The target is small ribosomal subunit protein uS10: MSNQRIRIRLKSFDHRLIDQSSQEIVETAKRTGAQVCGPIPMPTRIERFNVLTSPHVNKDARDQYEIRTYKRLIDIVQPTDKTVDALMKLDLAAGVDVQIALG

The starting binder is a nanobody: QVQLQESGGGLVQPGGSLRLSCAASGSSFYIFPLGWYRQAPGKQREQVATIRSDGSTNYADSVKGRFTISRDNAKNTVYLQMNSLKPEDTAVYYCNADYLGDRLKRKSSWGQGTQVTVSS

Folding the sequences together gives this model.
Amino acid sequence: MSNQRIRIRLKSFDHRLIDQSSQEIVETAKRTGAQVCGPIPMPTRIERFNVLTSPHVNKDARDQYEIRTYKRLIDIVQPTDKTVDALMKLDLAAGVDVQIALG
Amino acid sequence: QVQLQESGGGLVQPGGSLRLSCAASGSSFYIFPLGWYRQAPGKQREQVATIRSDGSTNYADSVKGRFTISRDNAKNTVYLQMNSLKPEDTAVYYCNADYLGDRLKRKSSWGQGTQVTVSS
């Protein structure tokens, strides 16, 4: 008999939020008796931009900015109906994108 | 998003048998109880049978002993074996499943329905 599993991908610009949300998901799944693999950090996406600081261009006066997208993967193995009910009651932070992954 | 596809409907004589199939496809997901429902012309849709992930089943009184719901988790498919069919079983049969979606929210999916007609 095949067991279902739930694969969750999290993304956020804020590493504190994603770690907090990951911990909530993992703790909830474990408390209801499911097995959990992860949270596994996925490669962080880094996008860098150069912005000129003045209308009179000075190539040594450029500002560099970056945006980091943190990613986590959680596998919940052998979830029960209680596991899923508890996960649905979580109040997940708005700054964390949470997707059910193909797999 | 979970997509449901019913098959196996048709025309059958009273006392005959049909086996309906409902295949679920789509994203990786947890599926709540799967169910078969039916709607005869001029009547409200009614639950026929449900099966939970643990294998427990529930049947409408009008079909107990004649219909059997089962599931194949490896194929993500639910079956409804219909035996000893009566003209009163004539209806469009729908498959329904709830599933866990993005942001950990419960979502619902219905198939398009398959016609079962029991007549001489």

The site combines target strands, carrying Ile6, Ile8 and Val98 to Ile100, with helices carrying Ile25, Asp81, Val84, Leu87 and Met88. Each chain is numbered sequentially, without an antibody scheme. All structures and outcomes here are computed predictions, and none has been measured in the laboratory.

At the start, the binder's CDR1 loop sets Tyr30 and Phe32 against this largely hydrophobic surface, while Ser53 of CDR2 hydrogen bonds to target Asp81. In CDR3, Leu100 and Leu104 meet nonpolar side chains, and Arg103 pairs its backbone with that of target Val98. Every mutation below is in the binder.

Trial 1 makes p.Asp102Ser in CDR3, and the modelled interaction gets weaker than in the starting design. Aspartate lies against target Gln99 and hydrogen bonds to the backbone of target Ile100. Serine only grazes this strand, probably because it is too short, so aspartate stays.

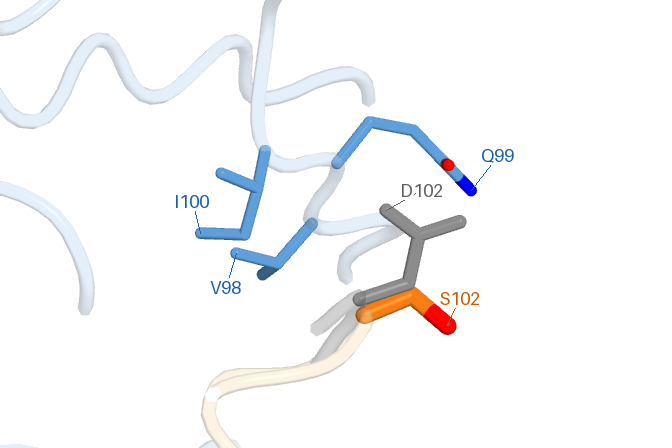
The p.Asp102Ser mutation, with the old side chain gray, the new one orange, and target Val98, Gln99 and Ile100 blue. In every panel, a dashed line is a polar contact in that particular model; only those that persist from model to model count as bonds in the text.

Trial 2 combines p.Tyr30Phe, p.Ser53Leu and p.Gly101Ala, one in each CDR. The modelled interaction gets stronger. Without its hydroxyl, residue 30 gives up a hydrogen bond to target Asp81; it also leaves Val84 and gains Arg5, keeping Gln4, Ile6 and Pro79. Binder Leu53 rests on target Thr80 and Asp81, with a backbone hydrogen bond to the latter, while residue 101 still only brushes target Ile100.

Elsewhere, binder Ser28 bonds to the backbone of target Ile100, and binder Arg52 meets target Asp81, although the like-charged binder Asp54 also draws near it. Better nonpolar packing may explain the gain, but no single mutation can be credited. All three carry forward as the best design so far.

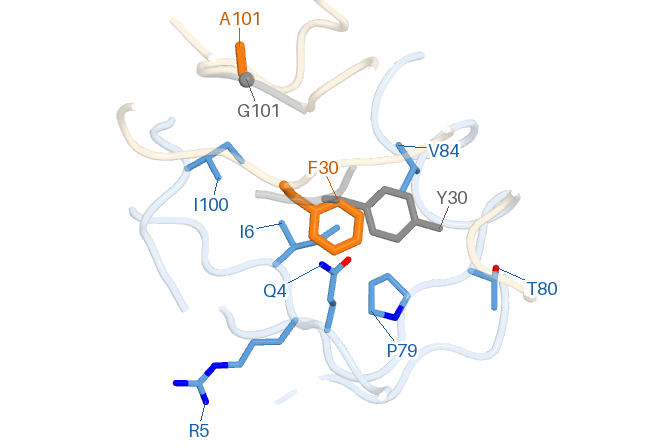
The p.Tyr30Phe and p.Gly101Ala mutations with target Gln4, Arg5, Ile6, Pro79 and Ile100.

Trial 3 introduces p.Ser28Asn in CDR1 with p.Leu100Asp and p.Asp102Glu in CDR3, and the modelled interaction becomes much weaker. No reliable binding geometry emerges, so the new contacts are unknown. Binder Leu100 had sat among target Ile6, Met88 and Ile100, and burying a charge there is a plausible cause, though the other mutations may contribute.

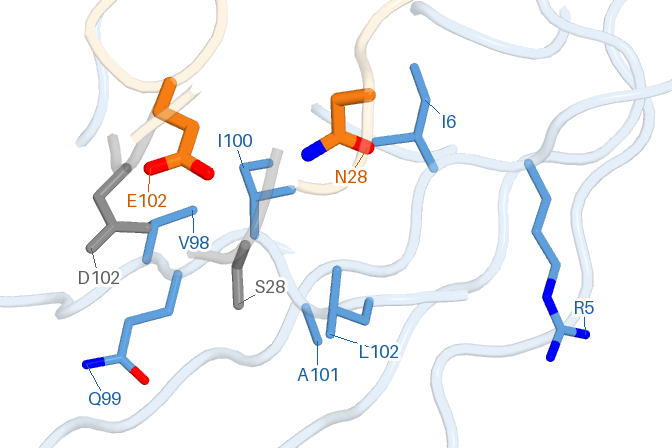
The p.Ser28Asn and p.Asp102Glu mutations overlaid on the earlier pose, near target Val98 to Leu102.

Trial 4 brings p.Ile31Thr in CDR1 together with p.Leu104Ala and p.Arg106Tyr in CDR3. The modelled interaction weakens sharply, and the binder cannot be placed with confidence. Its Ile31 had only skimmed target Gln4 and its Arg106 had leaned on Met88, whereas its Leu104 had filled a pocket of target Ile25, Leu87, Leu92 and Val98. Alanine would probably leave that pocket largely empty.

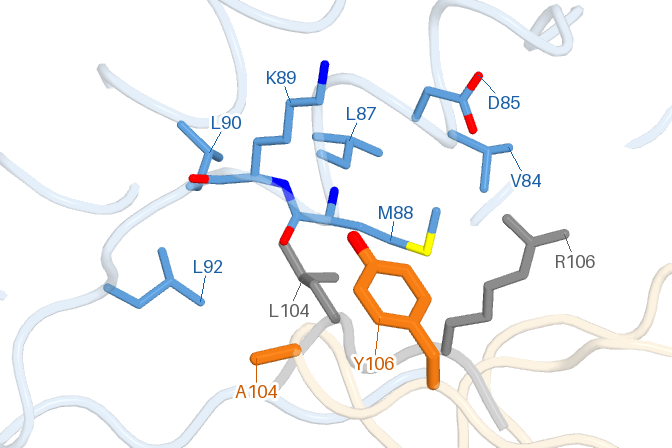
The p.Leu104Ala and p.Arg106Tyr mutations overlaid on the earlier pose, near target Leu87, Met88 and Leu92.

With p.Phe30Leu, p.Arg52Phe and p.Leu104Met, trial 5 gives a much weaker modelled interaction. Leu30 makes a backbone hydrogen bond with target Gln4 but loses the ring's packing. Phe52 in CDR2 makes no lasting contact where arginine had formed a salt bridge with target Asp81. Met104 stays in the pocket, trading target Leu92 and Val98 for Ile8 and Ile100. The lost aromatic packing may matter, but the effects cannot be separated.

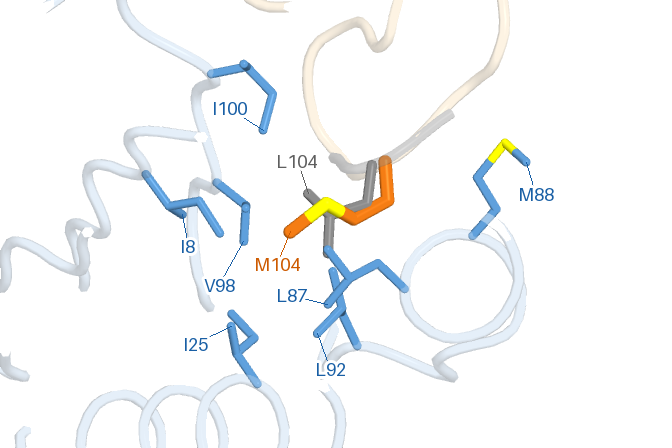
The p.Leu104Met mutation among target Ile8, Ile25, Leu87, Leu92, Val98 and Ile100.

Trial 6 tests p.Ser28Tyr, p.Phe29Leu and p.Ala101Ile, and the modelled interaction gets weaker. In CDR1, Tyr28 reaches target Leu102 but forfeits serine's bond to the target backbone, and Leu29 settles on target Ile100. Binder Ile101 remains peripheral, and the Arg52 salt bridge disappears. The added nonpolar contacts apparently fail to make up for what is disturbed.

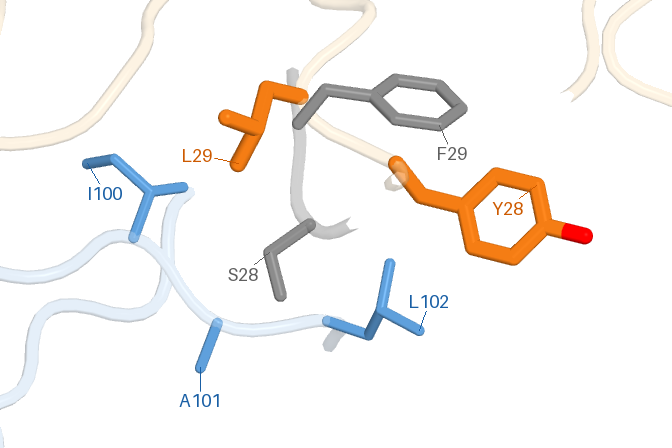
The p.Ser28Tyr and p.Phe29Leu mutations beside target Ile100, Ala101 and Leu102.

Trial 7 makes p.Arg106Lys alone. The modelled interaction is far weaker, with no dependable placement of the binder. Arginine had rested on target Met88, and since lysine keeps both the charge and a long aliphatic stem, that contact does not explain so large an effect.

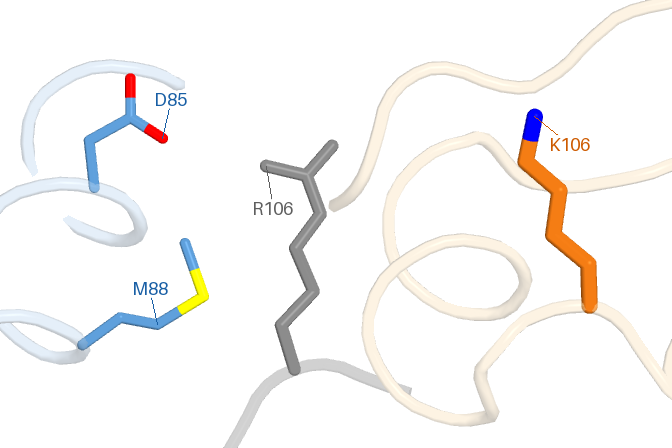
The p.Arg106Lys mutation overlaid on the earlier pose, near target Asp85 and Met88.

In trial 8, p.Arg52His, p.Leu53Arg and p.Leu104Tyr greatly weaken the modelled interaction. The resulting geometry is too uncertain to give contacts. Tyrosine may be too bulky and polar for the leucine's pocket, while the CDR2 mutations replace side chains that had engaged target Thr80 and Asp81.

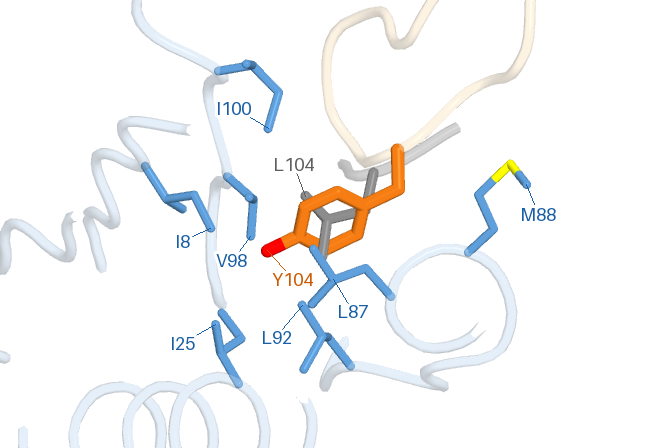
The p.Leu104Tyr mutation with target Ile8, Ile25, Leu87, Leu92 and Val98.

Trial 9 places p.Leu34Asp at the end of CDR1, leaving the modelled interaction about the same. Neither residue holds a contact with the target. The salt bridge from binder Arg52 to target Asp81 is lost, which suggests that it is dispensable. The mutation is not kept.

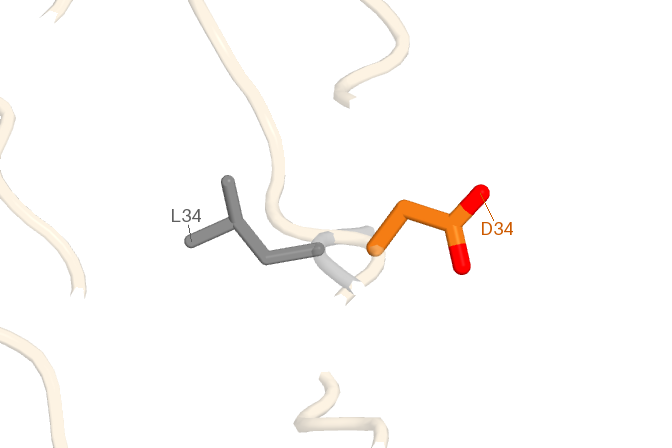
The p.Leu34Asp mutation, with no target residue close enough to draw.

Trial 10 tries p.Asp102Leu, and the modelled interaction weakens. Leucine still lies against target Gln99, but its side chain cannot hydrogen bond to the backbone of target Ile100. Together with the serine result, this suggests that the strand edge suits aspartate's combination of reach and polarity. The design from trial 2 remains the best so far.

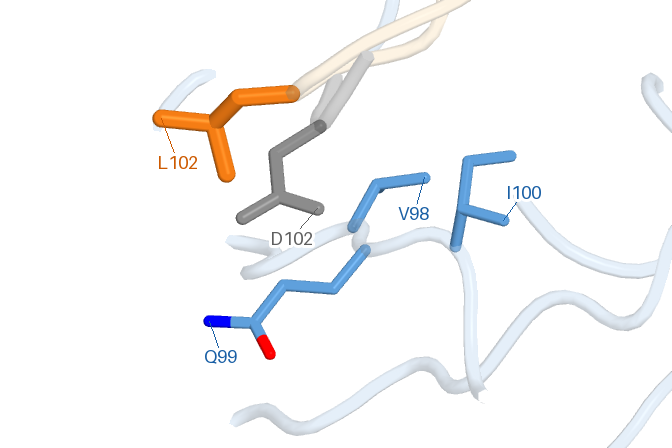
The p.Asp102Leu mutation beside target Val98, Gln99 and Ile100.

Trial 11 makes p.Pro33Arg in CDR1, and the modelled interaction gets much stronger. Neither proline nor arginine contacts the target steadily, and target Asp81 even loses its packing with binder Arg52 and its hydrogen bond with binder Leu53. The contacts therefore do not explain the gain. Removing proline's backbone constraint might let the loop settle differently. This variant becomes the best design so far.

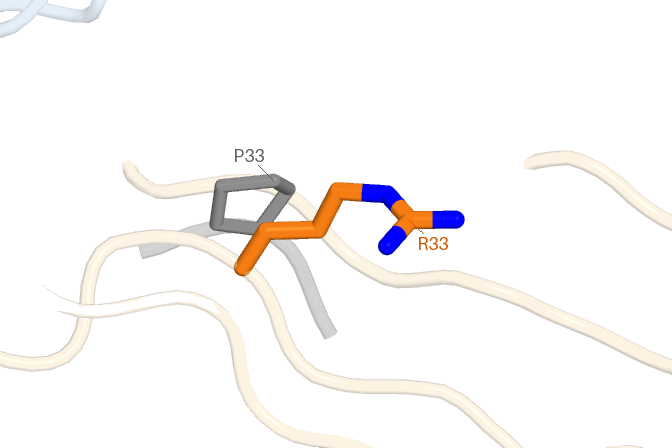
The p.Pro33Arg mutation, with no target residue close enough to draw.

Trial 12 applies p.Arg106Lys to this new background, and the modelled interaction is essentially unchanged. Lysine rests on target Met88 just as arginine does. The contrast with trial 7 suggests that tolerance of a mutation depends on the rest of the binder. Arginine is retained.

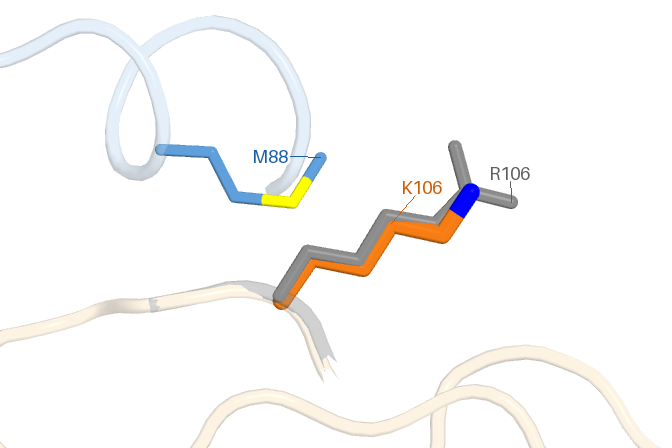
The p.Arg106Lys mutation beside target Met88.

Trial 13 repeats p.Leu34Asp, with no appreciable change in the modelled interaction. Position 34 again stays out of the interface, and leucine is kept.

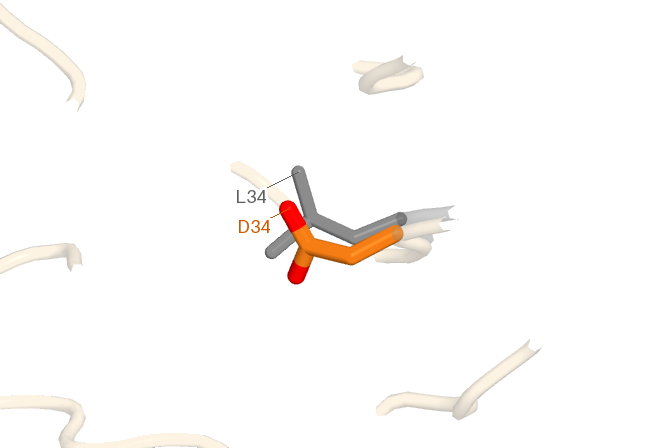
The p.Leu34Asp mutation, with no target residue near enough to show.

After p.Asn58Asp in CDR2, trial 14 shows a modelled interaction of about the same strength. Neither side chain engages the target, so the added charge presumably has little to act on. It is not carried forward.

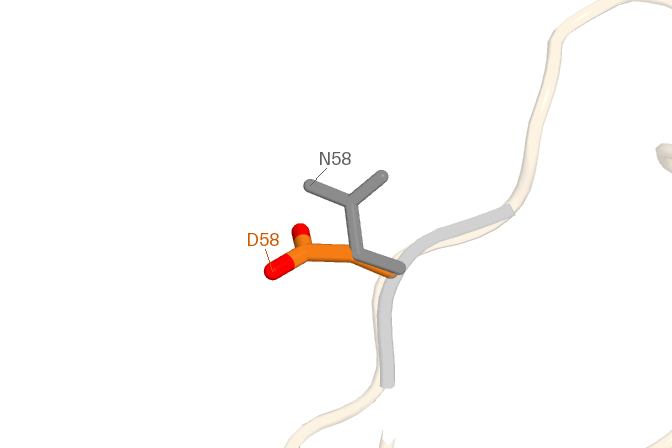
The p.Asn58Asp mutation, with no target residue near enough to show.

Trial 15 combines p.Ser28Asn, p.Leu53Val and p.Leu100Val, giving a weaker modelled interaction. Residue 28 is marginal before and after. Val53 loses leucine's packing on target Thr80, and Val100 keeps target Met88 but exchanges Val84 for Ile100. Although binder Arg52 returns to target Asp81, the shorter valines may cover the surface less well.

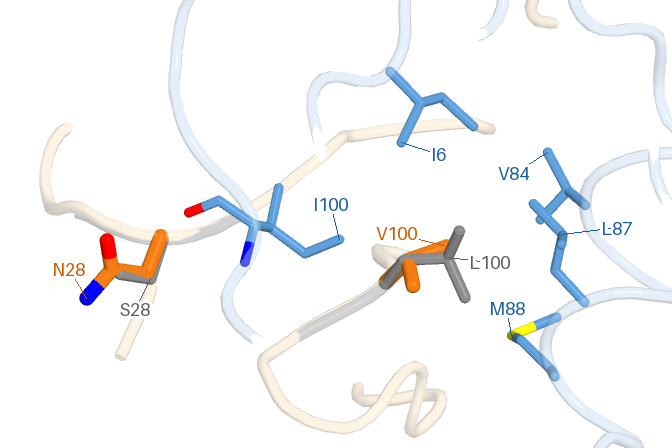
The p.Leu100Val and p.Ser28Asn mutations with target Ile6, Val84, Met88 and Ile100.

Trial 16 makes p.Phe30Gln, p.Leu53Ile and p.Leu100Val. The modelled interaction becomes far weaker, and no trustworthy arrangement of the complex is found. Binder Phe30 had covered target Arg5, Ile6 and Pro79, a patch that a flexible, polar glutamine probably suits poorly. Both variants lacking this ring fare very badly, though each carries other mutations.

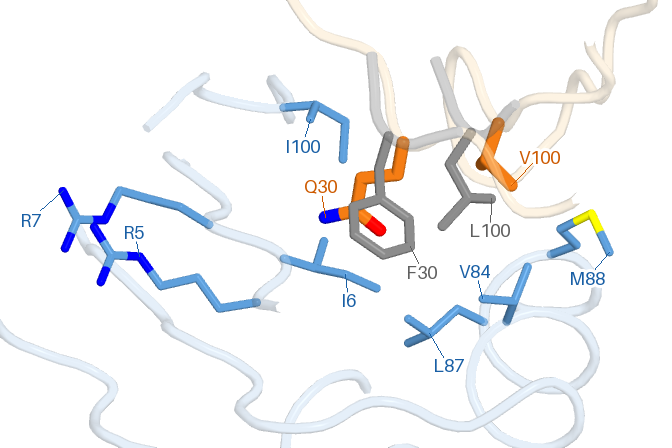
The p.Phe30Gln and p.Leu100Val mutations overlaid on the earlier pose, near target Arg5, Ile6, Val84 and Met88.

In trial 17, p.Gly26Trp, p.Ser28Asn and p.Arg106Leu make the modelled interaction weaker. Trp26 in CDR1 gains a hold on target Leu102, Asn28 stays marginal, and Leu106 preserves the contact with target Met88. Binder Phe30 and Arg52 pick up target Val84 and Asp81, respectively. However, framework Asn73 loses its hydrogen bond to target Gln4, and binder Leu100 leaves Met88. These losses may outweigh the gains.

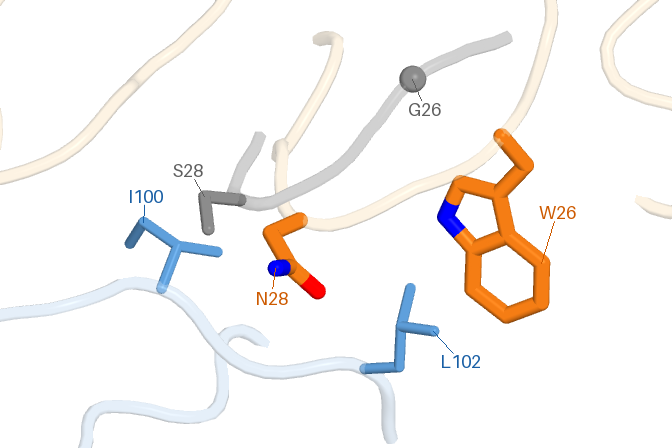
The p.Ser28Asn and p.Gly26Trp mutations near target Ile100 and Leu102.

Trial 18 restores a starting residue with p.Ala101Gly, and the modelled interaction holds roughly steady. Either residue only brushes target Ile100, which gains packing from binder Leu104 and loses its hydrogen bond with binder Asp102. That bond alone may therefore not explain the preference for aspartate. Alanine stays, although its small effect here suggests that the gain in trial 2 owes more to the other two mutations.

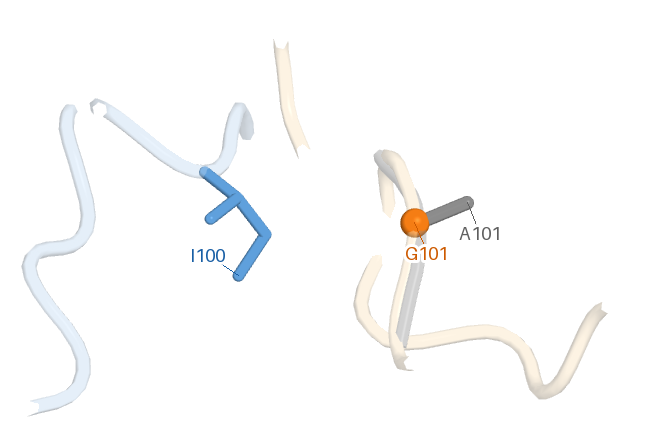
The p.Ala101Gly mutation beside target Ile100.

The best design overall comes from trial 11 and carries p.Tyr30Phe, p.Pro33Arg, p.Ser53Leu and p.Gly101Ala. Its modelled interaction is much stronger than that of the starting design, and its interface is predicted with confidence.

Its sequence is: QVQLQESGGGLVQPGGSLRLSCAASGSSFFIFRLGWYRQAPGKQREQVATIRLDGSTNYADSVKGRFTISRDNAKNTVYLQMNSLKPEDTAVYYCNADYLADRLKRKSSWGQGTQVTVSS

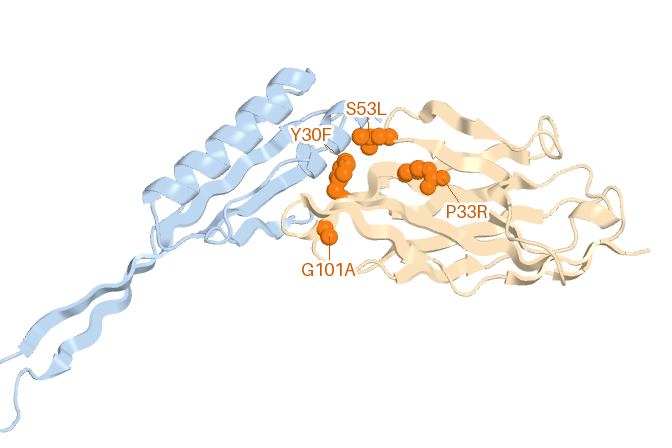
The whole final complex, with the target pale blue, the binder pale orange and the side chains that differ from the start as orange spheres.

Against this target, the predictions favor well-fitted hydrophobic side chains alongside polar contacts to the backbone. In CDR1, aromatic Phe30 covers target Arg5, Ile6 and Pro79, while Phe32 joins CDR3 Leu100 over target Val84 and Met88. Binder Leu104 occupies the pocket of target Ile8, Ile25, Leu87 and Leu92, and binder Leu53 rests on target Thr80. Support for these choices comes from contacts and combined mutations, and Phe32 is never varied.

Along the target's strand edge, the predictions prefer aspartate to serine or leucine at binder position 102. Its neighbour Arg103, also never varied, bonds to the backbones of target Leu92, Ala93, Val96 and Val98. Away from direct contact, arginine is strongly favored over proline at binder position 33, whereas aspartate at 34 or 58 adds nothing evident. The combinations to avoid are those that remove the ring at 30, shorten or charge the leucine at 100, replace the leucine at 104, or add bulky rings at 26 or 28.